# Side-chain requirements of a nanobody designed against a YafQ family toxin

The target is a YafQ family toxin of a type II toxin-antitoxin system: MTYTVHTTSKFERDIKRCKKRHLDINLLLETVEILKNTGSLPSQYHPHKLSGKYAGLWECHIQGDWLLIWSQDDTELILLFTDIGTHSDLF

The starting binder is a nanobody (VHH) of 122 residues: QVQLVETGGGLVQPGGSLRLSCTASGYTFGNYAMNWVRQAPGKGLEWLSGISKDSVLIYYVDSVKGRFTISRDNAKNTLYLQMNSLQPDDTAVYFCARSLSFSTDVRALDYWGQGTQVTVSS

The two are predicted to dock like this:
């Protein structure tokens, strides 16, 4: 079962900055591909739900301190990627 | 007025190549994601590939991965699709379409070109 993938304008601005700061875009694309195809991530990504500012969204670790934040609708099979950055960028 | 115009379609033999272009006007091209979609005779729309405004996100459906290459030149307001190793199953009308942000869903595409016919004859 395959999810549709969507991004926000914020996410696309975040990517541009993260690319300049040595984020390996291929690792991001690999992470998105796993989520798109299965709706879940292997434990090495440490996926978990957030609270507070980002309550209801998911977070995982892509590479080192790089974090990916998204919303996931398992009924409509939609992934919406909203934020990417280091912990200090996002929190 | 947003306008998207596809060119570069035509008749090609199996195994051949074509390069499609889509010229955009009426909006700031570099602020939008762009997409290629095709419709084979008697079939529904098939999203093929998309590219984000800065070309960082690029996706392909499995059926064209490795054979088709999407790219864009924001200075020329032009989207491209290089199609290699074409087969009869690739025969379709090919559309370029834009979306506000990157999406793999045809329902997120707000403006479409009129399409260009690609025919791969045996």
């Amino acid at each position: 079962m395959t999810y549709t993938v969507h991004t926000t304008s914020k996410f696309e601005r975040d990517i541009k900055r993260c690319k300049k700061r040595h984020l390996d875009i291929n690792l991001l694309l690999e992470t998105v591909e796993i989520l798109k195809n299965t709706g879940s991530l292997p434990s090495q990504y440490h996926p978990h739900k957030l609270s507070g500012k980002y309550a209801g969204l998911w977070e995982c670790h892509i590479q080192g301190d790089w974090l990916l934040i998204w919303s996931q609708d398992d009924t409509e099979l939609i992934l919406l990627f909203t934020d990417i950055g280091t912990h200090s960028d996002l929190f | 007025q947003v306008q998207l115009v596809e060119t570069g379609g035509g008749l090609v033999q199996p195994g051949g190549s074509l390069r499609l272009s889509c010229t955009a006007s009426g909006y700031t091209f570099g602020n939008y994601a762009m997409n290629w979609v095709r419709q084979a005779p008697g079939k529904g729309l098939e999203w093929l590939s998309g590219i984000s405004k800065d070309s960082v996100l690029i996706y392909y459906v499995d059926s064209v991965k490795g054979r088709f290459t999407i790219s864009r030149d924001n200075a020329k307001n032009t989207l491209y699709l290089q199609m290699n190793s074409l087969q009869p199953d690739d025969t379709a009308v090919y559309f370029c379409a834009r979306s506000l942000s990157f999406s793999t869903d045809v329902r997120a595409l707000d403006y479409w070109g009129q399409g260009t016919q690609v025919t791969v004859s045996s």

The site combines a target strand, Thr4 to Thr7, with a helical surface where nonpolar Ile15, Ile25, Leu29 and Val32 lie among charged residues. Initially, the binder's CDR3 runs along the strand, with Phe102 and Thr104 forming backbone hydrogen bonds, while Val56, Leu57 and Tyr59 of CDR2 rest on the helices. Numbering is sequential along each chain and follows no antibody scheme.

All structures and effects on binding described here come from computational prediction, not from laboratory measurement. Each step makes one mutation in the best binder so far, called the reference, and is judged against it.

## 1. Leu57 to Tyr

If Leu57 to Tyr is introduced in CDR2, the predicted verdict is severe impairment of binding. Leucine packs against target Ile15, whereas the tyrosine variant cannot be placed reliably on the target. The larger ring may not fit here, although there are no trustworthy new contacts to confirm this.

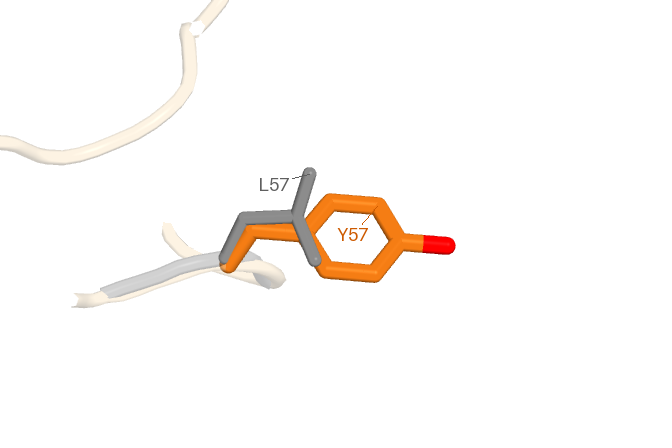
Leu57 to Tyr, with the old binder laid onto the new pose and no target residue near enough to draw; close-ups show old side chains in gray, new ones in orange and target residues in blue. Each close-up shows one of several predicted models, with close polar atoms joined by dashes; some don't hold up in repeat predictions, and the text doesn't count them.

## 2. Ser103 to Phe

If Ser103 in CDR3 is changed to Phe, predicted binding goes down sharply. Serine lies against target His6 and hydrogen bonds to it, but with phenylalanine no dependable binding mode emerges. Bulk between the two binder residues that pair with the strand plausibly disturbs that pairing.

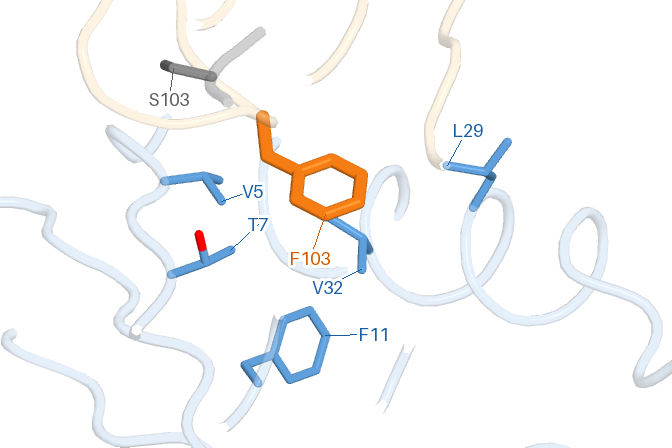
Ser103 to Phe, with the old binder laid onto the new pose, beside target Val5, Thr7, Phe11, Leu29 and Val32.

## 3. Tyr59 to Met

Judged against the reference, the Tyr59 to Met variant has a far firmer predicted hold. Both CDR2 side chains pack against target Val32 and Lys36, so the contacts alone do not explain the gain. Flexible methionine may conform better than a rigid ring to the valine and the lysine's hydrocarbon stem. Met59 is carried forward.

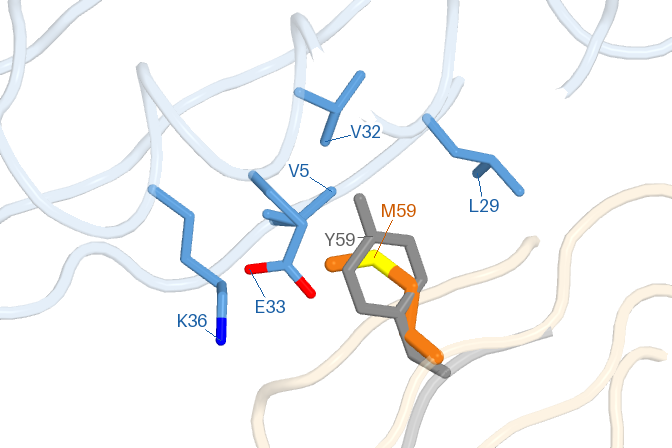
Tyr59 to Met, with target Val5, Leu29, Val32, Glu33 and Lys36.

## 4. Val56 to Ile

The Val56 to Ile variant, set against the reference, is predicted to be a stronger binder. This CDR2 residue keeps its contacts with target Ile15 and Ile25 and now also reaches Lys16 and Lys19. The extra carbon probably buries more nonpolar surface, which lysines offer despite their charged tips. Ile56 joins Met59 in the reference.

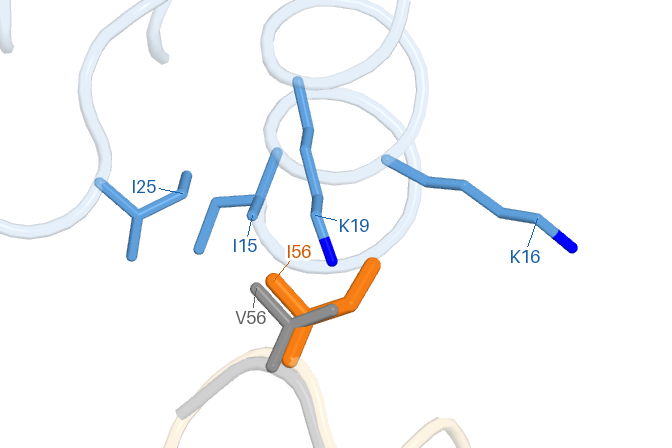
Val56 to Ile, with target Ile15, Lys16, Lys19 and Ile25.

## 5. Met59 to Tyr

Modelled binding under Met59 to Tyr is greatly impaired. The restored tyrosine still touches target Lys36 and forms a hydrogen bond to Glu33, but it loses methionine's packing against Val32. The polar bond apparently does not make up for a poorer nonpolar fit. Methionine is thus favored with either Val56 or Ile56 in the binder, and it stays.

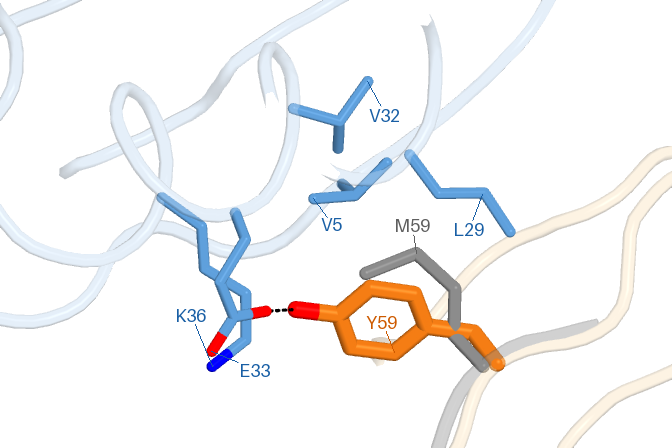
Met59 to Tyr, with target Val5, Leu29, Val32, Glu33 and Lys36.

## 6. Ile56 to Leu

If Ile56 to Leu is introduced, the expected result is essentially no change in binding. Leucine retains target Ile15, Lys16 and Lys19 while giving up Ile25. Since both isomers reach the lysines and valine does not, size may matter more here than the position of the branch. The reference keeps Ile56.

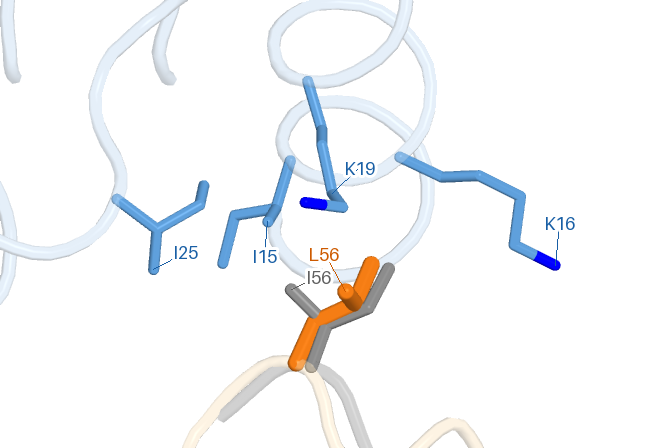
Ile56 to Leu, with target Ile15, Lys16, Lys19 and Ile25.

## 7. Asp105 to Ser

If Asp105 in CDR3 becomes Ser, predicted binding stays about where it is. Aspartate lies against target Thr4 and His6, and the shorter serine touches only Thr4. Neither the negative charge nor the histidine contact appears essential in this background, but removing them brings no advantage, and Asp105 remains.

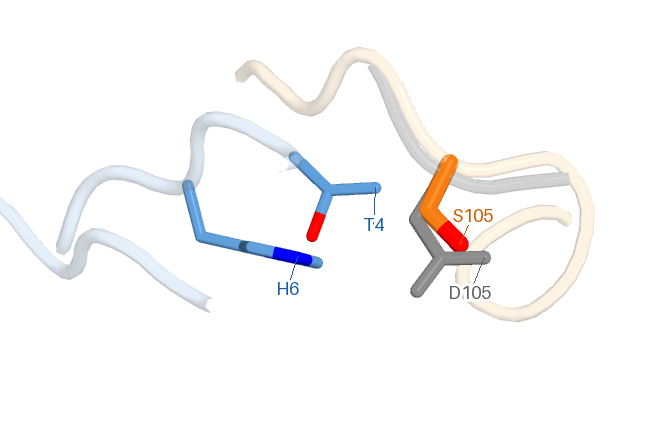
Asp105 to Ser, with target Thr4 and His6.

## 8. Leu57 to Ile

Compared with the reference, the Leu57 to Ile variant's modelled hold is neither firmer nor looser. In the current reference, leucine only grazes target Thr7 and Leu29, whereas isoleucine settles against Ile15. An aliphatic side chain of equal size seems an adequate substitute, and the mutation is not adopted.

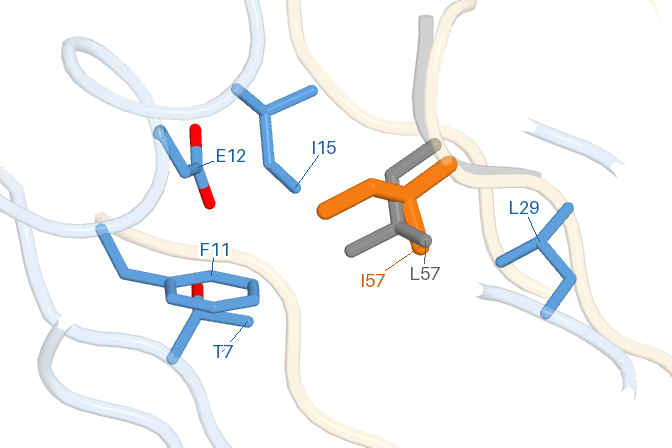
Leu57 to Ile, with target Thr7, Phe11, Glu12, Ile15 and Leu29.

## 9. Phe102 to Glu

The Phe102 to Glu variant is predicted to be a much weaker binder than the reference. Phenylalanine packs against target Thr7, and its backbone hydrogen bonds to Thr7 and Glu12. With glutamate, no reliable complex is obtained. Loss of the ring and a new negative charge near target Glu12 could both unsettle CDR3.

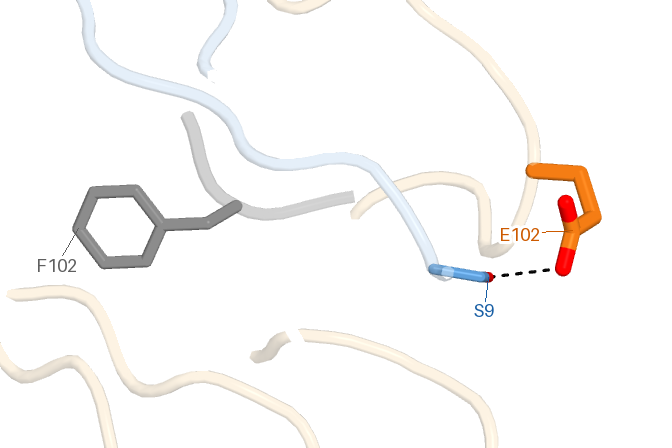
Phe102 to Glu, with the old binder laid onto the new pose, beside target Ser9.

## 10. Leu57 to Gln

Under Leu57 to Gln, computed binding is severely impaired. Leucine's light contacts with target Thr7 and Leu29 give little warning of this, yet the glutamine variant has no well-defined position on the target. Together with the tyrosine and isoleucine results, this suggests a need for a compact, nonpolar side chain, perhaps to support CDR2 against the helices.

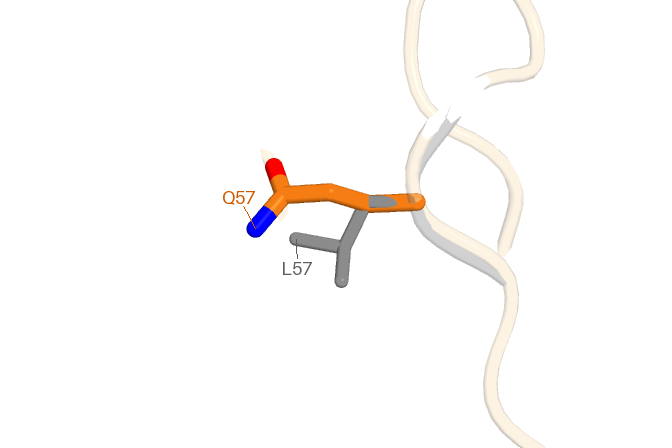
Leu57 to Gln, with the old binder laid onto the new pose and no target residue within drawing range.

## 11. Phe102 to Arg

If Phe102 to Arg is introduced, the prediction is a large loss of binding. Phenylalanine's packing against target Thr7 and its backbone bonds to Thr7 and Glu12 give way to an uncertain arrangement. Arginine could in principle pair with target Glu12, but the poor results with both charges point to the neutral aromatic ring as the important feature.

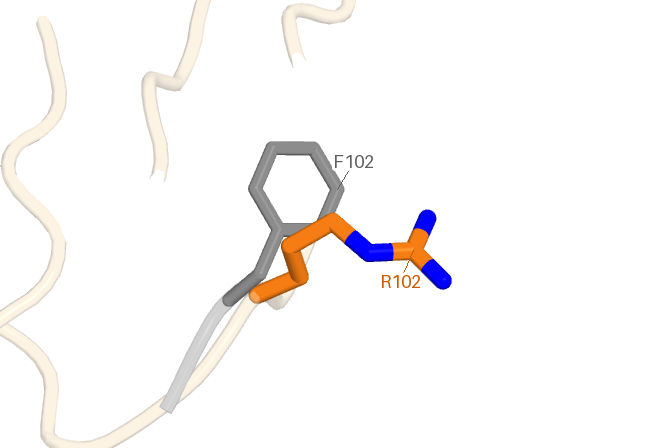
Phe102 to Arg, with the old binder laid onto the new pose and no target residue close enough to show.

## 12. Asn31 to Asp

If Asn31 is replaced by Asp, expected binding stays level. Neither residue at this CDR1 position makes a persistent contact with the target. The added charge presumably lies too far from the interface to matter, and the reference retains Asn31.

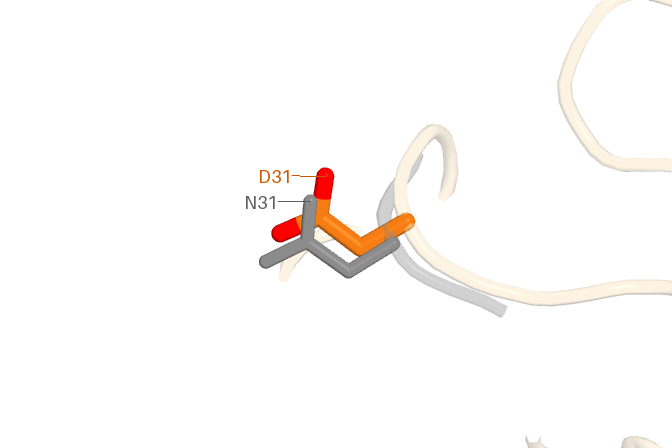
Asn31 to Asp, with no target residue near enough to draw.

## 13. Ser103 to Phe

Judged against the reference, which now carries Ile56 and Met59, the Ser103 to Phe variant has a far looser predicted hold. Serine's hydrogen bond and packing with target His6 are exchanged for contacts with Val5, Thr7, Leu29 and Val32. These partners look suitable for a ring, but reaching them may force CDR3 out of its preferred alignment on the strand.

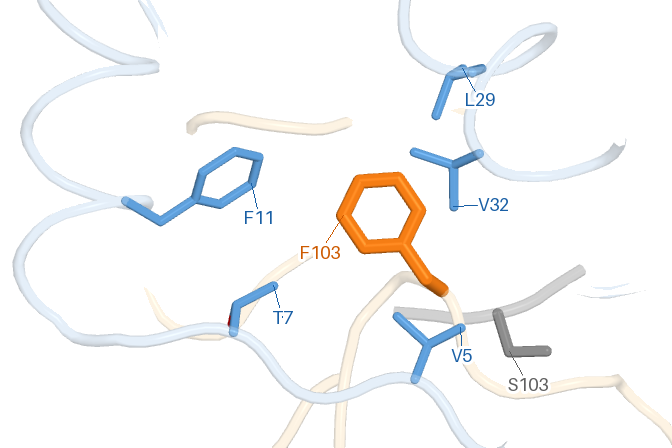
Ser103 to Phe, with the old binder laid onto the new pose, among target Val5, Thr7, Phe11, Leu29 and Val32.

## 14. Lys53 to His

The Lys53 to His variant, set against the reference, is modelled as a roughly equivalent binder. Lysine at this CDR2 position only brushes target Glu12, whereas histidine hydrogen bonds to it. The bond may merely offset the displaced water or the loss of lysine's charge attraction. Lys53 is kept.

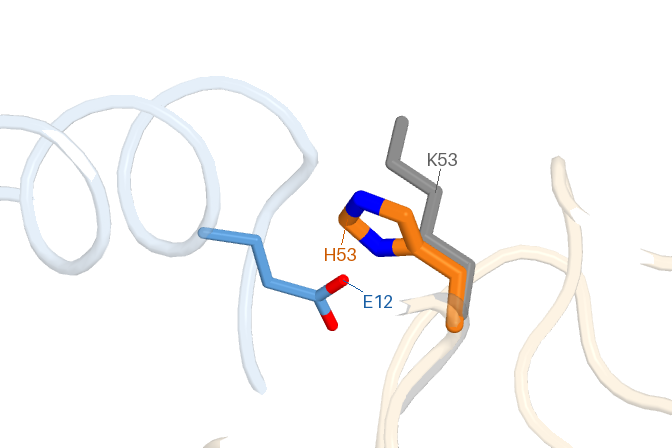
Lys53 to His, with target Glu12.

## 15. Ser101 to Phe

Predicted binding under Ser101 to Phe is preserved. This CDR3 serine makes only marginal contact with target Thr7, Thr8 and Glu12 in the reference, while phenylalanine lies against Thr8 and Ser9. These small polar residues probably offer a ring little hydrophobic reward, and the mutation is left behind.

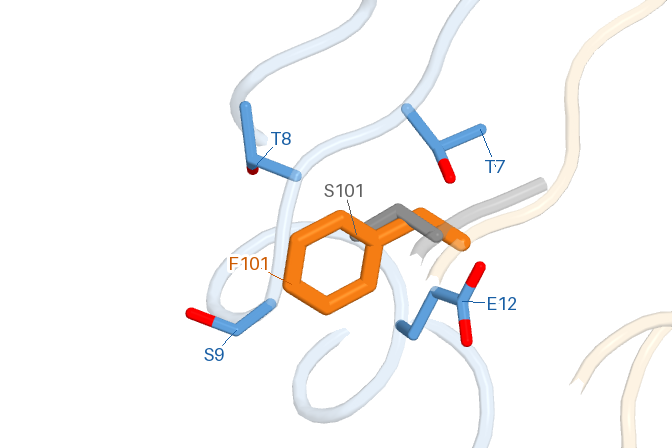
Ser101 to Phe, with target Thr7, Thr8, Ser9 and Glu12.

## 16. Ser101 to Lys

If Ser101 to Lys is introduced, the computed verdict is no appreciable change. Lysine also replaces serine's glancing contacts with packing against target Thr8 and Ser9, and it forms no salt bridge to Glu12. That such different side chains perform alike suggests a permissive position at the rim of the interface. Ser101 stays.

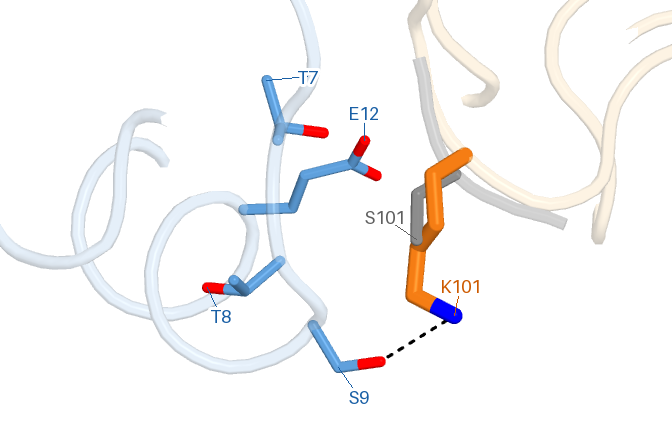
Ser101 to Lys, with target Thr7, Thr8, Ser9 and Glu12.

## 17. Phe102 to His

If Phe102 is changed to His, predicted binding goes down. Histidine preserves the packing against target Thr7 and the backbone bonds to Thr7 and Glu12. Elsewhere, however, binder Met59 loses target Val32 and Lys36, and binder Lys65 comes close to the like-charged Lys36. The smaller, more polar ring seems to shift the nanobody, though it costs less than glutamate or arginine. Phe102 is retained.

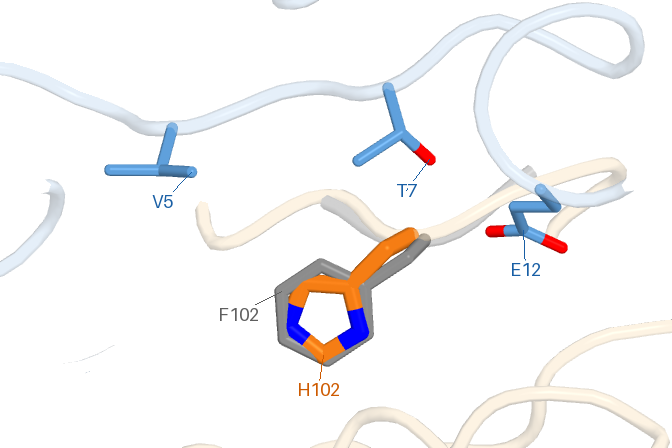
Phe102 to His, with target Val5, Thr7 and Glu12.

## 18. Ser103 to Gly

Relative to the reference, the Ser103 to Gly variant's predicted hold is firmer. Glycine gives up serine's hydrogen bond and packing with target His6 and only skims Val5. Meanwhile binder Asp105 gains a hydrogen bond to that histidine, and binder Phe102 stops packing against target Thr7. Glycine's backbone freedom may let CDR3 settle more comfortably along the strand, consistent with the penalty for phenylalanine here. Gly103 is adopted.

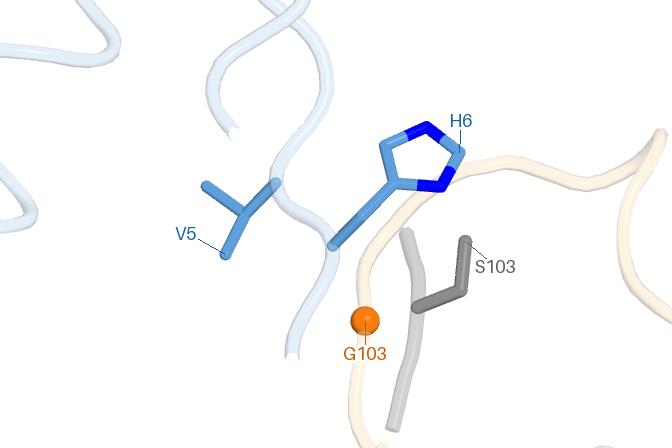
Ser103 to Gly, with target Val5 and His6.

## What the target asks of a binder

The best design combines Val56 to Ile, Tyr59 to Met and Ser103 to Gly, and is predicted to bind far better than the starting nanobody, with a confidently modelled interface.

Its sequence is: QVQLVETGGGLVQPGGSLRLSCTASGYTFGNYAMNWVRQAPGKGLEWLSGISKDSILIMYVDSVKGRFTISRDNAKNTLYLQMNSLQPDDTAVYFCARSLSFGTDVRALDYWGQGTQVTVSS

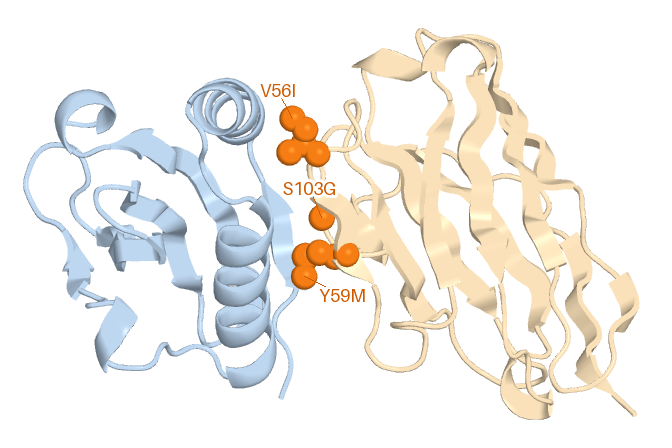
The whole final complex, with the target in pale blue, the binder in pale orange and the mutated positions Ile56, Met59 and Gly103 as orange spheres.

On the helical surface, the predictions favor medium-sized, nonpolar, nonaromatic side chains in CDR2. Binder position 56 does best with isoleucine or leucine, which reach target Ile15, Lys16 and Lys19. Position 57, which rests on target Ile15 in the final complex, accepts the same pair. Methionine at position 59, against target Val32 and Lys36, gives the largest predicted gain.

Along the strand, the predictions favor a CDR3 that keeps the backbones of Phe102 and Thr104 paired with target Thr7 and Val5, respectively. Phenylalanine is the best residue tried at 102 and glycine at 103, with binder Asp105 then bonding to target His6. In the binder's framework, Lys65 forms a salt bridge with target Glu33, while Asp62 places a like charge near it. Neither these two binder residues nor Thr104 is varied, so their side-chain preferences remain open.

Binder positions 31, 53, 101 and 105 tolerate the substitutions tried without benefit, although 105 is tested only before Gly103 is present. A new hydrogen bond or added packing does not by itself ensure better predicted binding. The choices the predictions disfavor are tyrosine or glutamine at 57, tyrosine at 59, histidine and especially a charged residue at 102, and a bulky ring at 103.